Client: The target is a DUF2141 domain-containing protein from Capnocytophaga: MTSSVIYSRLNVKMKSGDTAFSEDISLEKGTCVGVVFIPFKKQEPEFAVDIEIRLPQGGVLLNPTDYRDYTHKGGGFFNGMKQVNFPTNNNRFFISVNSENQLVNDFNGQLIFAIKREEE

The starting nanobody is: EVQLVESGGGVVQPGGSLRLSCAASGSLSSLYFLYWYRQAAGIERELIATIDAGGDTFYVDSVKGRFTISRDNSENTMYLQMNSLRAEDTGLYYCAADEEERPGAIDYWGQGTLVTVSS

A model of the two together, with the target as the first chain:
């Protein structure tokens, strides 16, 4: 039996012409140990489309990096996620997706967070 | 190019079961990740389950223990066995696939099969 790991999701929805998306997600108490972004369609923008994760108090939790830093790395679904390690504490986290230029095509996909729940 | 076609959707009572199929027009064994997504009315698609080429599975919490994903490469078909269905499981169910172990994005989508859970 695997340890108590749950997954939370956030859909990213950006239309052609957009440059920004922001949304919040509440993460169940535990430790976030993985994040992956799954684009619903193959994208090859010639510019950055950055993903940033922030705390409610304004601190940057994960500095903005291109969405390809979050795409799956192989080796199984969990093991291929971007490896992270931060406490969730039932906090609301803010997700920003910022495109360097206006998008030529819709940019839709799903962020998935793997959370190791506290066992005790 | 691979086409994915879902089938097996229908109307079922709460607590009932359905088995969805996703038939591939090419060789299923050439696809590394297979996915089931669902979309309820007015809501964006959500991932519900995956299976990779090695048979490793993943389920979101809301379906874990109730749904089972499987693949049969000899029949070029992926399945989703859905048990203990609830009203919130109502929606359009899509299969999707990636050819690559290190996917940058989903390569193929099906057109969906409708599941309605109502009395």

Consultant: Every structure and outcome here is a computed prediction, with no laboratory measurement behind it.

Client: Numbering each chain sequentially, the first round makes G104F in the binder's CDR3, where the glycine grazes target P39 and T71. What happens?

Consultant: Computed binding goes down. The variant has no reliable modelled placement, so a poorly fitting ring is only a guess. The starting design remains the parent sequence.

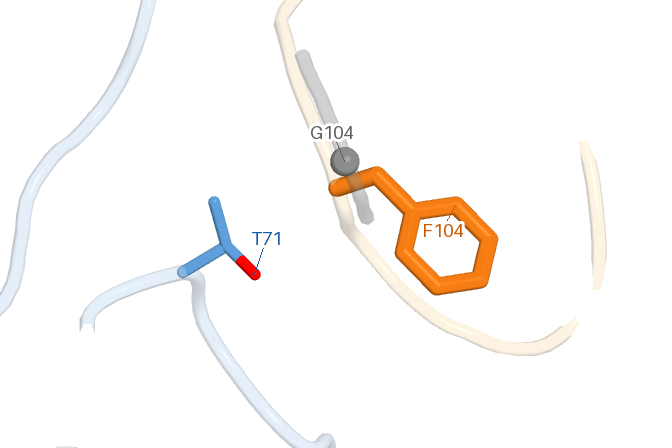
G104F is shown near target T71, with the old side chain gray, the new one orange and target residues blue. Dashes in these pictures mark polar contacts in a single prediction; the text goes by what most predictions agree on, which may be fewer bonds.

Client: What about F58S with R102Y? In CDR2, F58 rests against target Y7 and F77, while R102 in CDR3 lies against target K73.

Consultant: The pair is predicted to be damaging, and no convincing complex emerges. Serine may give up useful hydrophobic packing, but either substitution could be responsible.

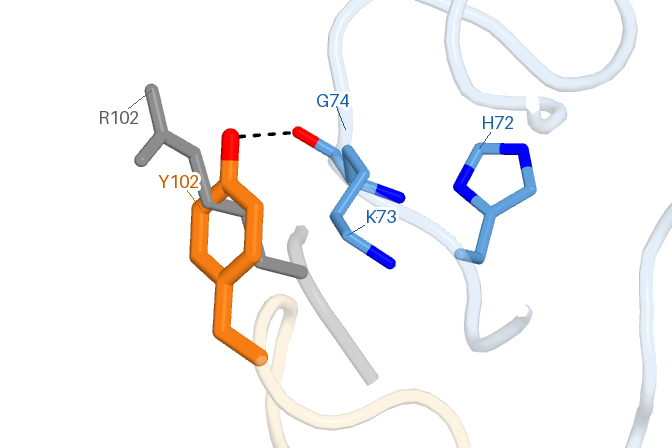
R102Y is shown beside target H72, K73 and G74.

Client: Next is D107W, at a CDR3 aspartate that only brushes target K42.

Consultant: It comes out behind in the prediction. The binder's position is uncertain, so no contacts explain the cost of trading a small acid for a large ring.

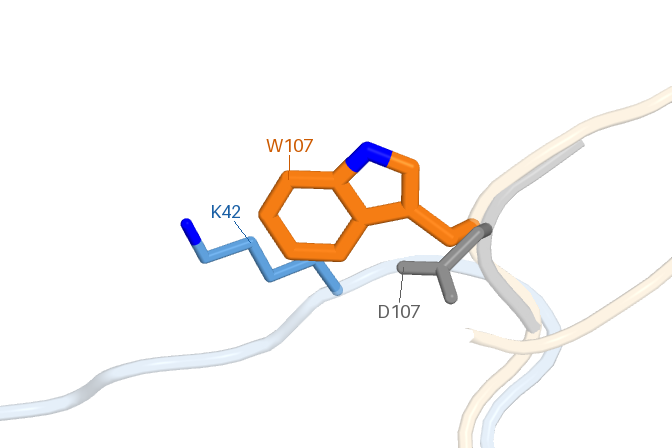
D107W is shown with target K42.

Client: And I106W? This CDR3 isoleucine packs against target I38 and F40, and its backbone hydrogen-bonds to that of target P39.

Consultant: Computed binding drops sharply, leaving no dependable pose. A backbone bond holds a residue close to its partner, so tryptophan probably lacks room where isoleucine fits.

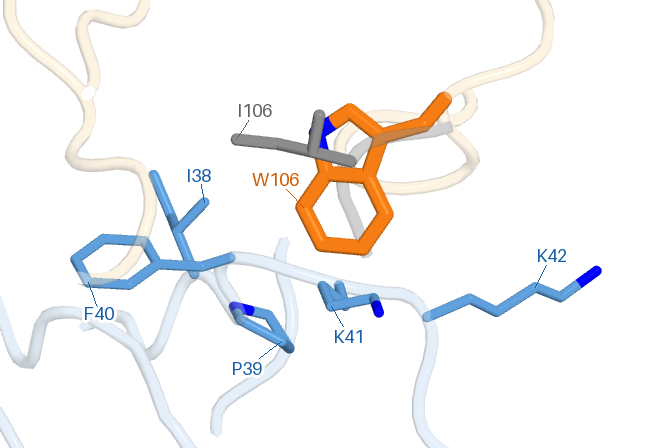
I106W is shown along target residues I38 to K42.

Client: Its neighbor A105 sits against target P39. How does A105E fare?

Consultant: It is predicted to be advantageous and enters the parent sequence. Glutamate keeps the P39 contact, and binder R102 gains a hydrogen bond to the backbone of target Q43. The new acid forms no salt bridge, so the benefit may come from how the loop settles.

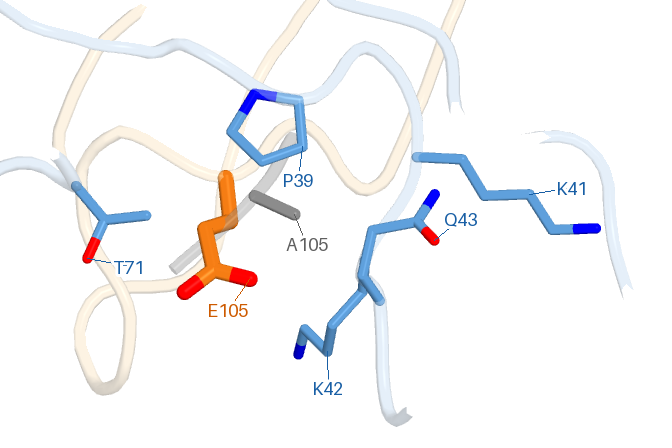
A105E is shown among target P39, K41, K42, Q43 and T71.

Client: This round combines Y59K and G104R. Y59 in CDR2 skims target Y7, and G104 now lightly contacts target F37, I38, P39 and H72.

Consultant: The variant falls far behind in the prediction and cannot be placed with confidence. Arginine may be too large for that mostly nonpolar spot, though the lysine's effect cannot be separated out.

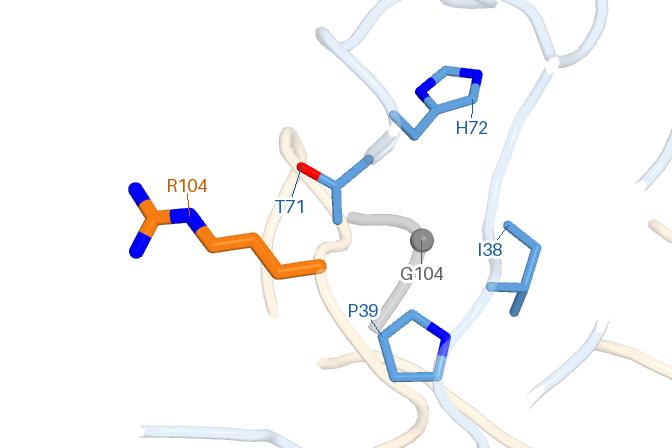
G104R, laid onto the earlier design's pose, is shown near target I38, P39, T71 and H72.

Client: In CDR1, F33 lies against target H72 and F77. What does F33N do?

Consultant: Computed binding goes down. Asparagine hardly reaches H72 and loses F77. Other contacts appear, including a hydrogen bond from binder D52 to the backbone of target G76, but they apparently cannot replace the ring's packing.

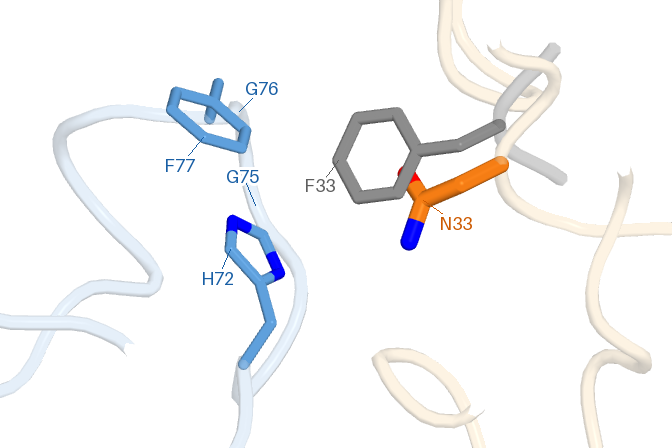
F33N is shown with target H72, G75, G76 and F77.

Client: Back at the CDR2 residue that meets target Y7 and F77, what about F58M?

Consultant: It comes out ahead in the prediction and joins A105E in the parent sequence. Methionine keeps both contacts. In the binder's framework, D61 gains a salt bridge with target R117, and K64 a hydrogen bond to the backbone of target V5. A flexible hydrophobic chain may preserve the packing while letting the framework settle closer.

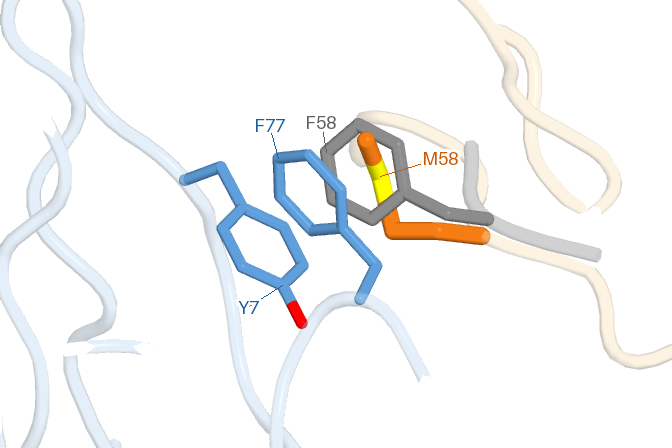
F58M is shown beside target Y7 and F77.

Client: G104F returns on this new parent sequence, where the glycine still skims target F37, I38, P39 and H72.

Consultant: It is predicted to be severely damaging, again without a trustworthy pose. In this arrangement of the loop, there seems to be little space for a ring.

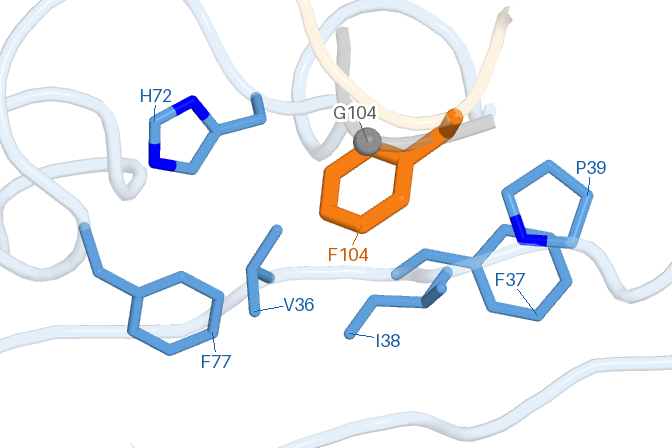
G104F is shown among target V36, F37, I38, P39, H72 and F77.

Client: Next come P103H and D107W in CDR3. P103 brushes target H72 and G74, while D107 now forms a salt bridge with target K42.

Consultant: Together they lower computed binding. Histidine packs against H72 and G74 and hydrogen-bonds to the G74 backbone. Tryptophan still touches K42, but that lysine loses its salt bridges to binder D107 and E99 and its backbone bond to binder I106. Those losses may outweigh the gains, consistent with the earlier setback for D107W alone.

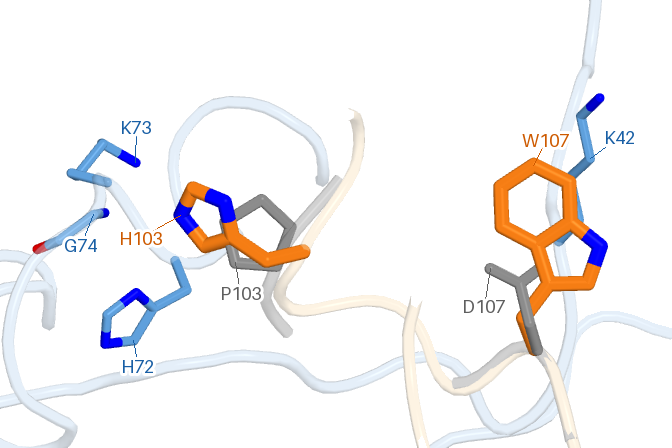
P103H and D107W are shown with target K42, H72, K73 and G74.

Client: Y32 in CDR1 rests on target G75 and hydrogen-bonds to its backbone. How does Y32L do?

Consultant: It comes out behind in the prediction. Leucine only grazes G75, although binder P103 now packs against target G74. Leucine's side chain cannot hydrogen-bond, which probably matters beside the exposed backbone of a glycine-rich loop.

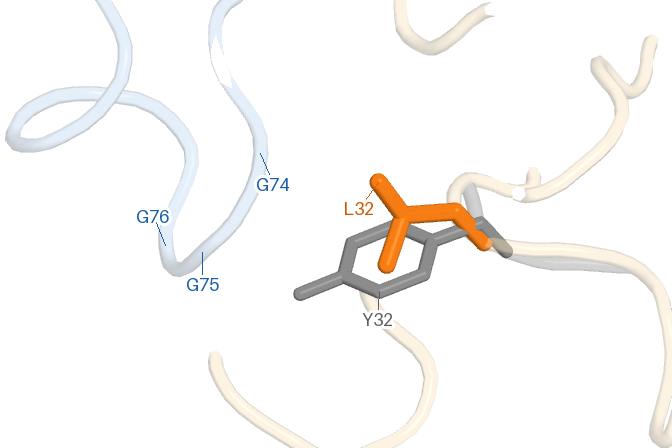
Y32L is shown near target G74, G75 and G76.

Client: And Y32T, replacing the same tyrosine at target G75 with a smaller hydroxyl-bearing residue?

Consultant: Computed binding goes down here too. Threonine makes no lasting contact with the target, suggesting that this position needs reach as well as a polar group.

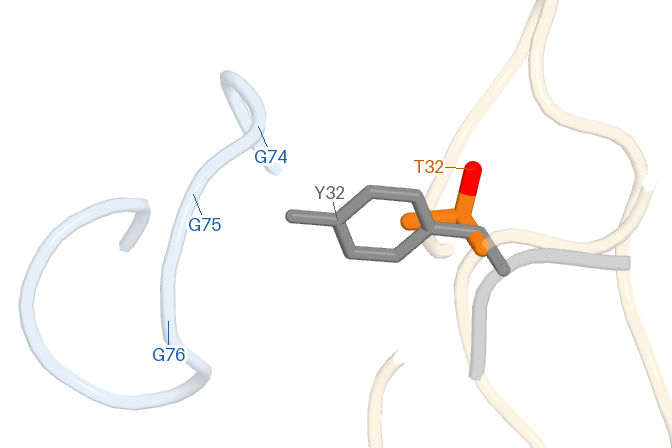
Y32T is shown near target G74, G75 and G76.

Client: What about P103M with E105G? The proline lightly touches target H72 and G74, and the glutamate lies against target P39.

Consultant: The combination is predicted to be damaging. Methionine packs against H72, while glycine only skims target P39, K41 and K42. Binder Y32 loses its packing on target G75, and binder E99 its salt bridge to K42. Other contacts form, and the changes single out neither substitution as the cause.

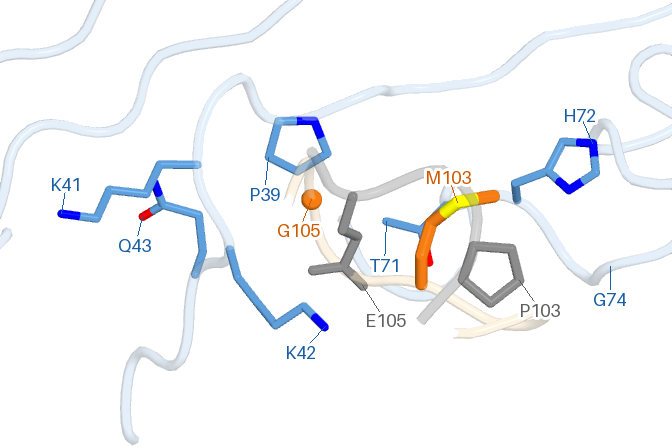
E105G and P103M are shown with target P39, K41, K42, H72 and G74.

Client: This round pairs F33Y with Y59A. Binder F33 packs against target H72 and F77, and binder Y59 just reaches target Y7.

Consultant: The pair comes out behind in the prediction. Y33 hydrogen-bonds to H72 but loses F77, and A59 has no stable contact. F33N also lost F77, so that packing may matter more than an added polar bond, though Y59A could contribute.

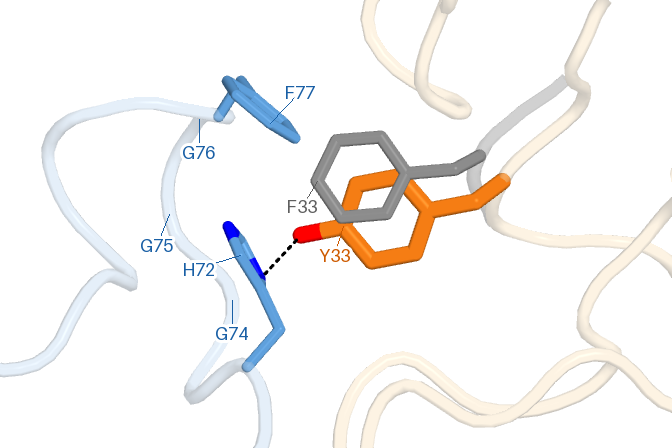
F33Y is shown with target H72, G74, G75, G76 and F77.

Client: How about Y35Q and E105V? Y35 in CDR1 sits against target I38, and E105 against target P39.

Consultant: Computed binding falls. Glutamine scarcely reaches I38, while valine touches P39 and target K42. Binder R102 loses its bonds to target Q43 and E44. Weaker packing at I38 or a shifted CDR3 could each account for the result.

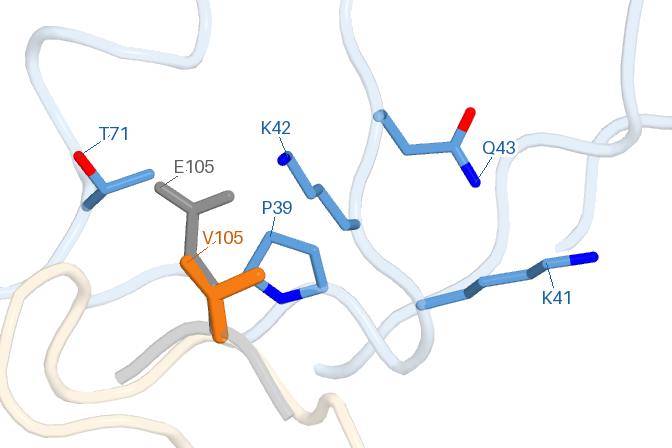
E105V is shown among target P39, K41, K42, Q43 and T71.

Client: Next is G104L with E105G. G104 has only glancing contact with target F37, I38, P39 and H72, and E105 rests on P39.

Consultant: Computed binding goes up, and both substitutions join F58M in the parent sequence. Leucine packs against target T71, and its backbone hydrogen-bonds to that of target Q43. G105 touches the target only lightly. Binder Y32 moves its hydrogen bond from target G75 to G76, and binder E101 engages target G74 and G75. The salt bridge from binder E99 to target K42 disappears, so it seems dispensable. Perhaps glycine at 105 lets the loop turn so that a side chain at 104 finds room, but neither substitution is tested alone.

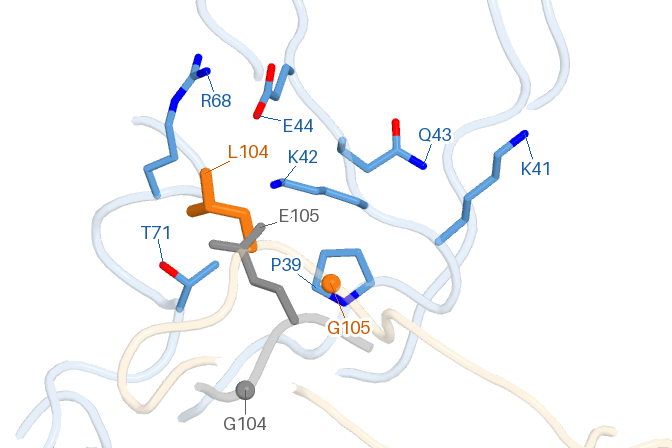
G104L and E105G are shown near target P39, K42, Q43, R68 and T71, with the old binder laid onto the new pose.

Client: Now P103S with L104F. The proline lies against target H72, while the leucine meets target T71 and shares a backbone bond with target Q43.

Consultant: This is predicted to be damaging. Serine only brushes T71 and H72. Phenylalanine keeps leucine's contacts and adds target R68, but binder Y32 loses its bond to target G76. Removing the proline may loosen the loop, or the ring may shift the binder.

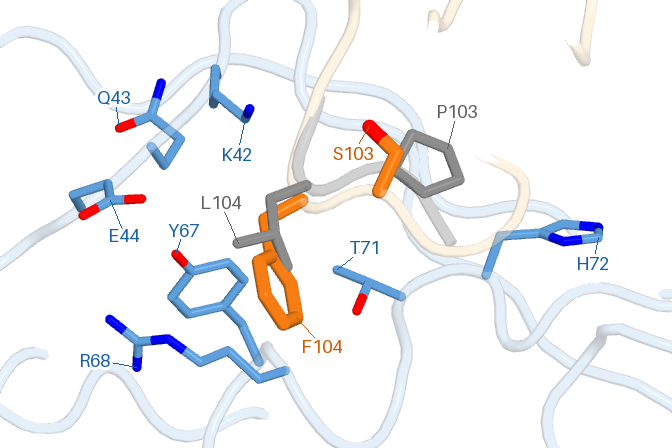
L104F and P103S are shown with target Q43, Y67, R68, T71 and H72.

Client: What of L104Y alone, replacing that same leucine at target T71 and Q43?

Consultant: It comes out behind in the prediction. Tyrosine keeps both contacts and reaches target R68, yet binder Y32 and F33 lose their hold on target G76. Both aromatic variants suggest that extra contact here comes at CDR1's expense.

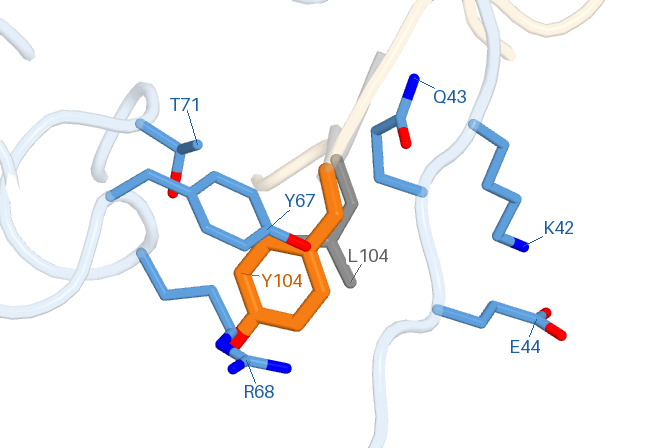
L104Y is shown with target K42, Q43, E44, Y67, R68 and T71.

Client: And A53S in CDR2 with E100D in CDR3? Neither original residue consistently touches the target.

Consultant: They are predicted to be tolerated, with computed binding essentially unchanged, and the parent sequence stays as it is. Neither new residue engages the target, which probably explains the indifference, although binder R102 loses a hydrogen bond to the backbone of target K73.

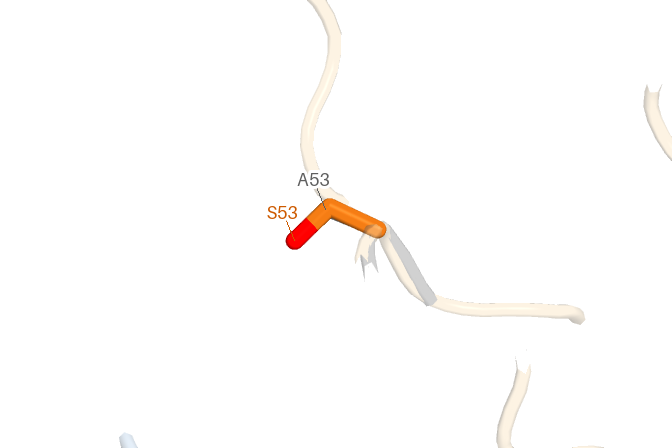
A53S is shown with no target residue close enough to be drawn.

Client: Which design is best overall?

Consultant: The one carrying F58M, G104L and A105G, with position 105 having passed through glutamate. It comes out far ahead of the start in the prediction, with a confidently modelled interface: EVQLVESGGGVVQPGGSLRLSCAASGSLSSLYFLYWYRQAAGIERELIATIDAGGDTMYVDSVKGRFTISRDNSENTMYLQMNSLRAEDTGLYYCAADEEERPLGIDYWGQGTLVTVSS

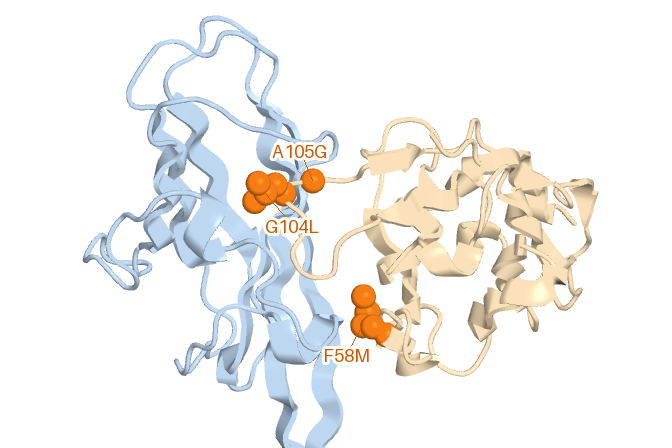
The final complex is shown with the target pale blue, the binder pale orange and side chains that differ from the start as orange spheres.

Client: So what does this target want from a binder?

Consultant: The predictions favor well-fitted hydrophobic side chains on two patches. Around target F77 and Y7, that means phenylalanine at binder position 33 and methionine at 58, supported by binder L47 and T50. Around target I38 and F40, it means isoleucine at 106, alongside binder Y37 and W109. The framework adds salt bridges from binder E44, E46 and D61 to target K13, R9 and R117, respectively, though no round tests them.

They also favor hydrogen bonds to the backbone of the target's loops: binder Y32, E101 and R102 reach the stretch from target K73 to G76, while the backbones of binder L104 and I106 pair with target Q43 and P39. Leucine at 104 is favored together with glycine at 105.

The predictions argue against aromatic rings at 104, tryptophan at 106 or 107, smaller residues at 32, and substitutions at 33 that give up target F77. An added contact is best judged by what the rest of the modelled interface loses to make it.